Minibinder mutants against lipopolysaccharide heptosyltransferase II

The target is lipopolysaccharide heptosyltransferase II from Gammaproteobacteria, possibly a single domain of it: MNILVIGPSWVGDMMMSHSLYQQLRIQYPHCNIDVMAPNWCKALLARMPEVRNAIEMPLGHGTFALGERYRLGKKLRGQYEMAIVLPNSLKSALIPLFAKISVRRGWKGESRYFLLNDLRNNKRDYPMMVQRYVALAFEKMPYRTRKQSRC

The starting binder: MDIDAIIKRSLHTQARILQEAVELSKYFPEDDYEQVKEAFDYFDEFYEKNGSSEELKQMKRAIDKFEKRQ

The predicted pose of the binder on its target:
């Protein structure tokens, strides 16, 4: 199974996202994880053994660049079964959509529920950003049918 | 699922990556040093609650090396 991660923009968040990649490799021992990131994060991602490829996000400076996101998404078609979108912005979900990736997972935000089809909305259970990243490694659990847990 | 246990398992690798990120600072714009320092402050607090002192020492040494390089 090939997983595309749309990485965060801030270097601290990118480092914290390693917890997600490690957990994904444990759950799917044969998975490949590619991370789309700004060029300056590629050296950081190269230090993570769980990451196969760092894919450059060529769109840096605040432009929406819909056409360029479409072209990049088309190049990625057929390569990934799952996408995990770590930023909360609407535009961060566009490349996985244009790549026609079947499972597009992320947190609810910015009215992007049409772009993500595996949407998570229980941020209150995870006050820290790194917890929210790791939670995306797991299948969605029905909130109203919660199993009894000892917390 | 025990999210905090999963994060604890990755802390040693994250501390090493933070140290390497400081050593790779030539790839980061000057503003990004402050972001790396904020990440260290976050991990310092998190480590006191959940991690070991070894990872904390590694992170503090990385900050010291980076500051001396300036």

All structures and outcomes below were predicted by computer, and none was tested experimentally.

1. S10->N + D32->Q was predicted to be beneficial. In the binder's first helix, S10 had hydrogen-bonded to target S19, whereas N10 bonded to target Q22. In the second helix, D32 had only grazed target V11 and W40. The longer, uncharged Q32 hydrogen-bonded to the backbone of target S9 and V11 and lay against target W10 and W40. An amide can donate hydrogen bonds as well as accept them, which may suit that stretch of backbone, though either replacement could have supplied the gain. This mutant became the running best.

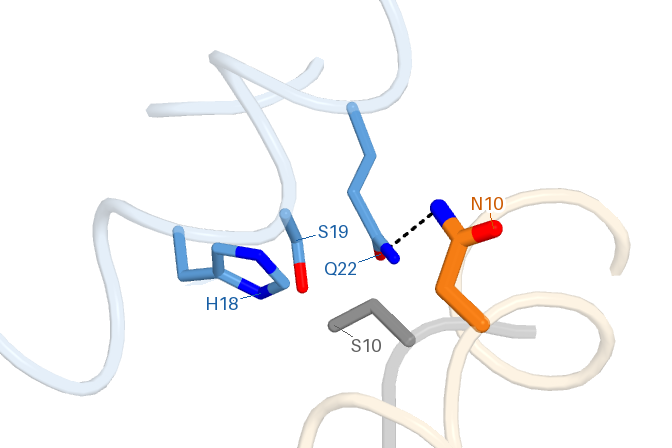
S10->N near target H18, S19 and Q22, with the old side chain in gray, the new one in orange and target residues in blue. Here and below, any dashes link polar atoms that lie close in one sampled model; some don't hold up in repeat predictions, and the text doesn't count them.

2. Q32->L sharply decreased predicted affinity, and the binder could no longer be placed reliably on the target. Leucine is about as large as glutamine, but its side chain cannot hydrogen-bond to the backbone of target S9 or V11. Hydrophobic bulk beside the target's tryptophans was apparently not enough.

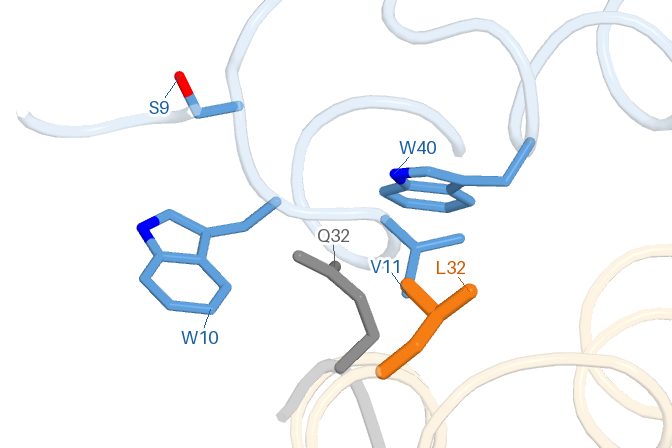
Q32->L laid onto the earlier design's pose, with target S9, W10, V11 and W40.

3. Y42->F was predicted to be neutral. The ring, on the second helix, still rested against target M16 and M128, although contact with target V130 lapsed, as did the bond from binder Q32 to target S9. The hydroxyl therefore seemed dispensable. The running best kept Y42.

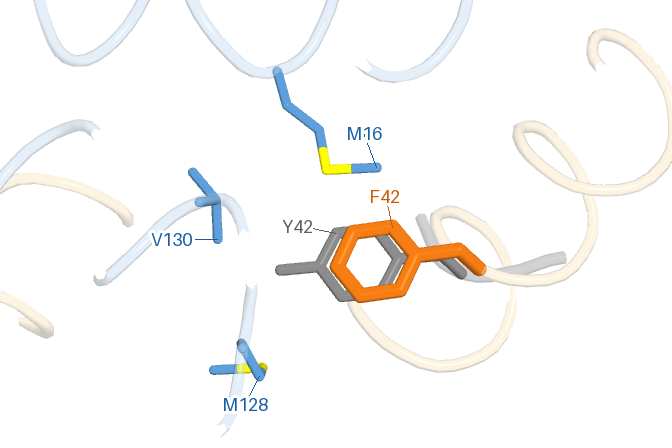
Y42->F beside target M16, M128 and V130.

4. With Y27->F + Q32->Y, predicted affinity decreased, and no trustworthy binding pose emerged. Binder Y27 had only brushed target W40, while Q32 had bonded to the target backbone. Losing that amide is the likelier cause, given mutant 2, but Y27->F was not tested alone.

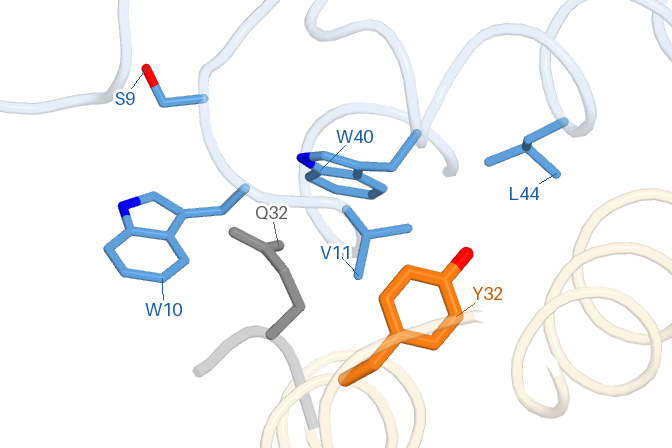
Q32->Y laid onto the earlier design's pose, with target S9, W10, V11, W40 and L44.

5. N10->M + I17->V + P29->Q + F43->G was predicted to be strongly deleterious. The model found no convincing complex, so only the old contacts offer clues. Binder N10 had bonded to target Q22, I17 had touched target H18 and M48, P29 in the connecting loop had leaned on target W40, and F43 had covered target M15 and M16. Glycine removes that last ring and tends to weaken a helix, but the blame cannot be divided among these replacements.

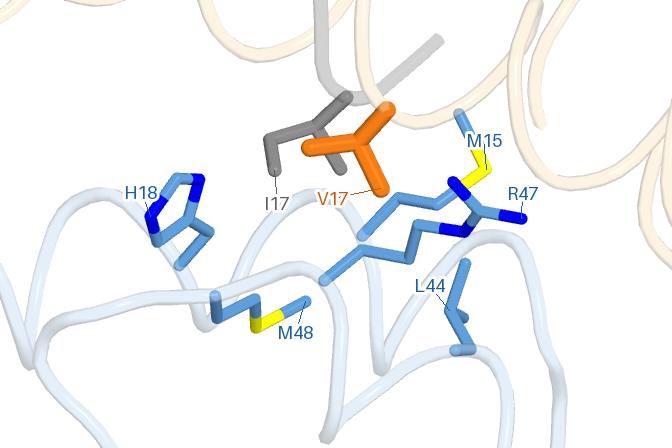
I17->V with target M15, H18, L44, R47 and M48.

6. Predicted affinity increased with T13->G. Binder T13 had pressed against target H18 and Q22 and hydrogen-bonded to the latter, while glycine hardly reached either. New hydrogen bonds appeared elsewhere: binder N10 to the backbone of target S19, the N10 backbone to target Q22, and binder Q35 to the backbone of target G12. The bond from binder Q32 to target S9 was lost. Removing a branched side chain may have let the first helix settle better against the target. G13 was carried into the running best.

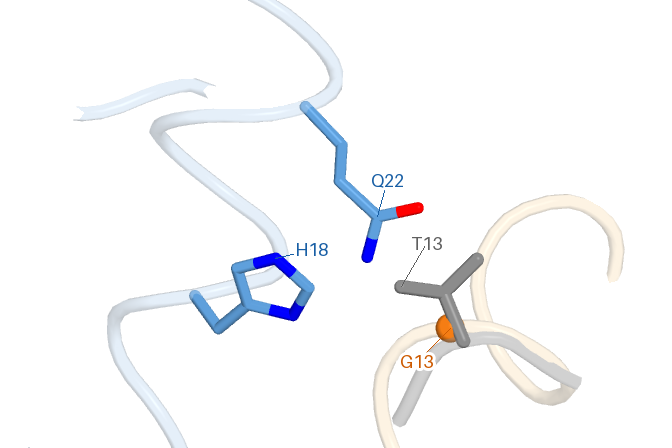
T13->G facing target H18 and Q22.

7. I7->V + L24->Y brought a large decrease in predicted affinity. Both lie in the first helix, where V7 kept the contacts of I7 with target V130 and Q131. L24 had nestled among target A43, L44 and R47, but Y24 reached only R47. Binder A21 also lost target M15, and binder Q35 lost its bond to target G12. This suggests that tyrosine fitted the leucine's site poorly, although the smaller valine may have cost something too.

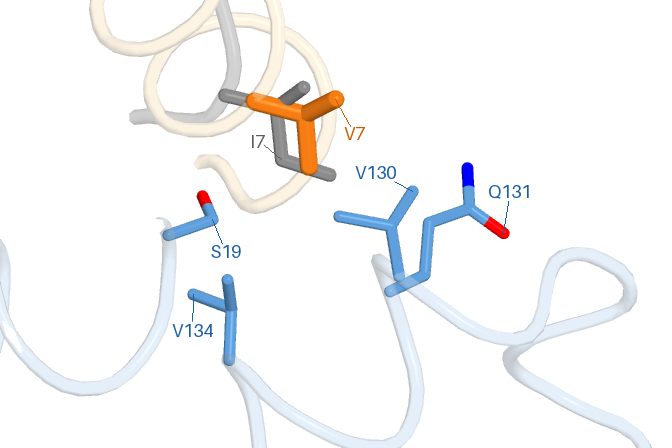
I7->V with target S19, V130, Q131 and V134.

8. Q14->H was predicted to be deleterious. From the middle of the first helix, glutamine had hydrogen-bonded to the backbone of target M15, and histidine bonded to target S19 instead. Binder N10 traded the bonds it had gained in mutant 6 for a side-chain bond to target Q22, and binder F43 lost target M15. Despite some new packing elsewhere, the stiffer ring seemed to serve this polar network less well than a flexible amide.

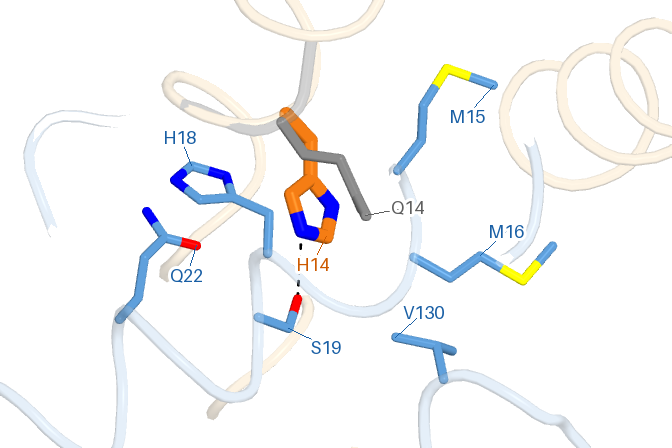
Q14->H among target M15, M16, H18, S19, Q22 and V130.

9. For L18->R + F28->T, predicted affinity decreased steeply, and the binder's placement became uncertain. Binder L18 had lain against target M15, and the loop residue F28 against target V11. Putting a charge at one hydrophobic contact and a small polar group at the other plausibly spoiled the fit to this nonpolar surface.

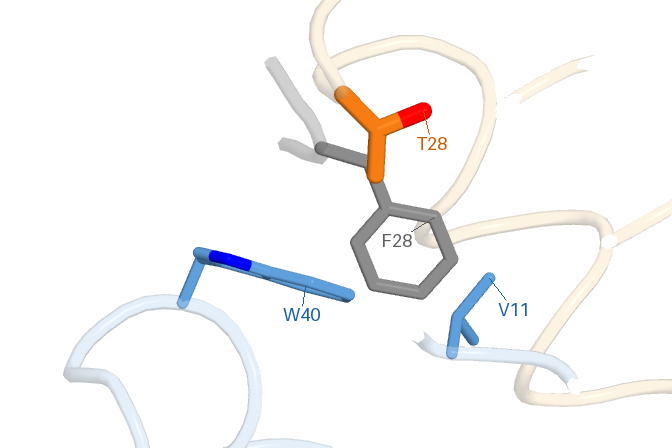
F28->T near target V11 and W40.

10. The mutant F28->Y + Y42->I was predicted to be deleterious. Binder Y28 retained target V11 and added target W40, whereas I42 held target M16 but fell short of target M128. Since phenylalanine had reached both methionines at no predicted cost, the shorter, branched isoleucine was the more likely culprit.

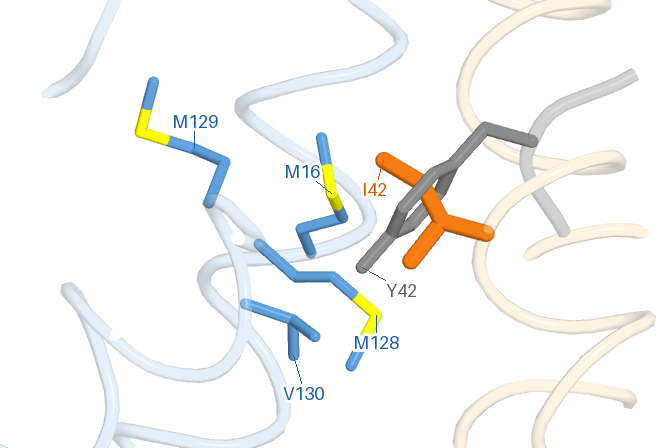
Y42->I with target M16, M128, M129 and V130.

11. M1->I + N10->I + F28->A + P29->I greatly decreased predicted affinity, leaving no dependable pose. Binder M1 had touched target F138, N10 had bonded to target S19 and Q22, and F28 and P29 had met target V11 and W40, respectively. Isoleucine lacks the amide of N10, and alanine leaves a gap where a ring had been. Either could matter, but neither was isolated.

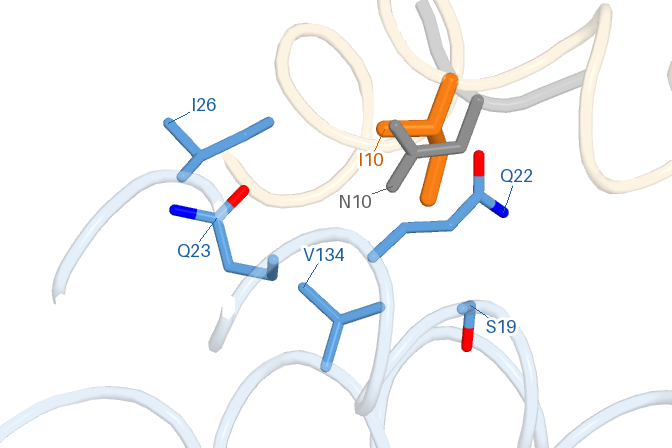
N10->I with target S19, Q22, Q23, I26 and V134.

12. I17->F + F28->Y + Q35->S + V36->I was predicted to be strongly beneficial. Binder I17 had contacted target H18 and M48, and the larger F17 added target M15, L44 and R47. Binder Y28 and I36 each kept target V11 and gained target M15, while S35 preserved the contact with target W10 and the bond to the backbone of target G12. Binder Q14 now engaged target H18 and S19, although I3, I6 and R9 near the binder's N-terminus lost some contacts. Fuller hydrophobic packing around target M15 is a reasonable explanation, with no single replacement proven responsible. All four entered the running best.

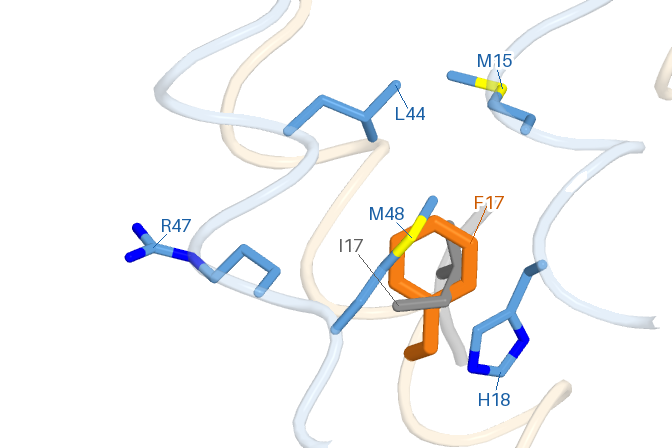
I17->F among target M15, H18, L44, R47 and M48.

13. Predicted affinity decreased greatly with F46->L. Neither side chain at this second-helix position touched the target consistently, so direct contacts do not explain the result. Binder Q14 lost target H18 and S19 and binder I7 lost target V134, while the N-terminal contacts lost in mutant 12 returned. F46 may help to hold the binder's helices in position.

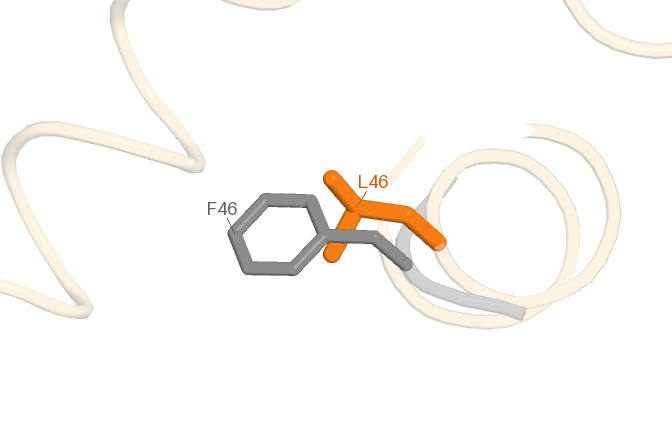
F46->L, with no target residue close enough to be drawn.

14. D2->T + F40->L was predicted to be highly deleterious. Binder position 2 had no lasting target contact before or after, and L40 lost only the faint contact of F40 with target M15. Further off, binder M1, E20 and Y28 lost packing against target F138, R47 and M15, respectively, while a few other contacts formed. An indirect effect on the binder's shape is possible, but the cause was unclear.

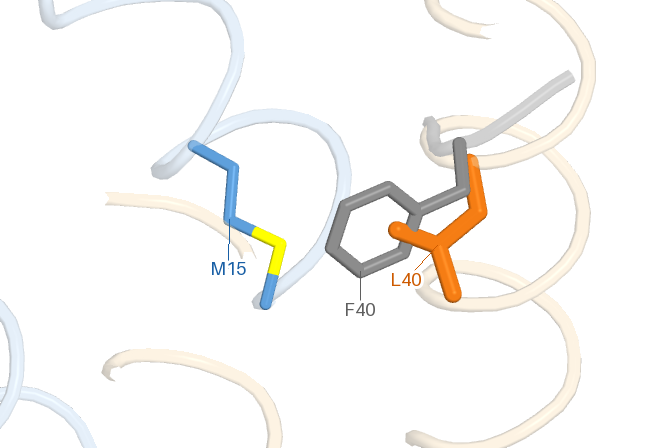
F40->L near target M15.

15. A large decrease in predicted affinity followed I3->Q + N10->S + D31->W + Q32->Y, and the binder shifted on the target. Binder I3 had sat among target Y126, Q131, V134 and A135. Q3 hydrogen-bonded to Q131 but gave up the nonpolar V134 and A135. Binder S10 left target Q22 for target S19 and V130. Binder W31 and Y32 both met target W40, but the bond from position 32 to the backbone of target V11 disappeared. The added aromatic contact apparently did not make up for the losses.

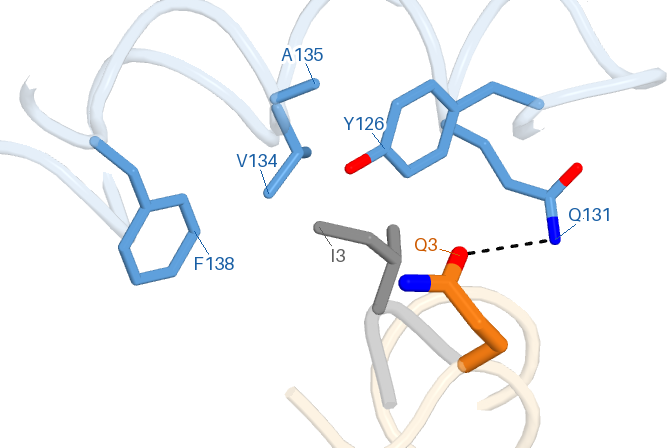
I3->Q with target Y126, Q131, V134, A135 and F138.

16. F17->M + F43->T was predicted to be severely deleterious. Binder M17 kept most of the phenylalanine's partners but missed target L44. Binder T43 lost target M16 and scarcely reached target M15, and binder Q14 let go of target H18 and S19. Both replacements removed a ring from beside target M15, which probably left that region underfilled.

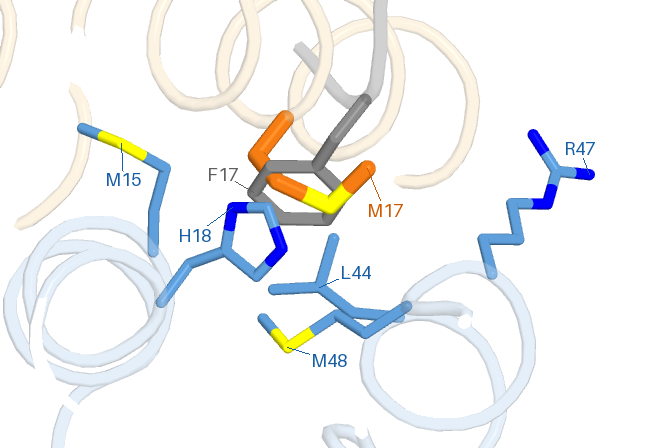
F17->M with target M15, H18, L44, R47 and M48.

17. Q14->H + Y42->I decreased predicted affinity by a wide margin. Binder H14 stayed against target H18 and hydrogen-bonded to it, in place of the glutamine's bond to target S19. Binder I42 kept target M16 but lost target M128 and V130, and a new contact from binder F46 to M128 did not rescue the mutant. Both replacements had appeared in deleterious mutants before, so both may have contributed.

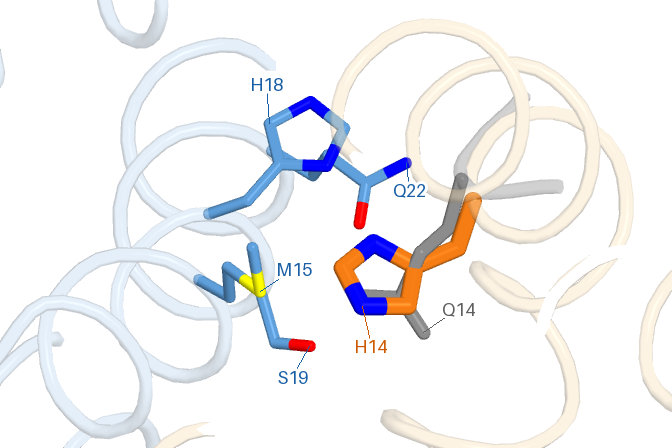
Q14->H with target M15, H18, S19 and Q22.

The best design overall was mutant 12, with a confidently modelled interface and much higher predicted affinity than the start. It carried S10->N + T13->G + I17->F + F28->Y + D32->Q + Q35->S + V36->I.

Its sequence: MDIDAIIKRNLHGQARFLQEAVELSKYYPEDQYESIKEAFDYFDEFYEKNGSSEELKQMKRAIDKFEKRQ

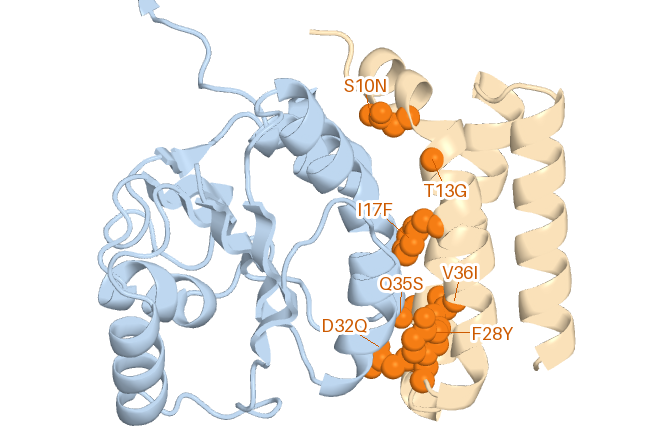
The final complex, with the target in pale blue, the binder in pale orange and side chains that differ from the start as orange spheres.

For this target, the predictions favor generous hydrophobic cover of target V11, M15 and M16, supplied by binder F17, L18, Y28, I36 and F43, with F17 also reaching target L44 and M48. They favor an aromatic ring, tyrosine or phenylalanine, at binder position 42 against target M16 and M128. At the edges, the best design used aliphatic I3 and I7 near target Q131 and V134, and L24 near target A43, with binder E20 forming a salt bridge to target R47. Much of this rests on combined replacements, so individual preferences are tentative.

The favored polar residues are glutamine at binder position 32 for the backbone of target V11, glutamine at 14 near target H18 and S19, and, less certainly, asparagine at 10 beside target Q22. Glycine was preferred to threonine at binder position 13. The predictions argue against leucine or tyrosine at 32, histidine at 14, and smaller or charged side chains at the central hydrophobic contacts. They also favor keeping binder F46, and possibly F40, even though these rings had little direct contact with the target.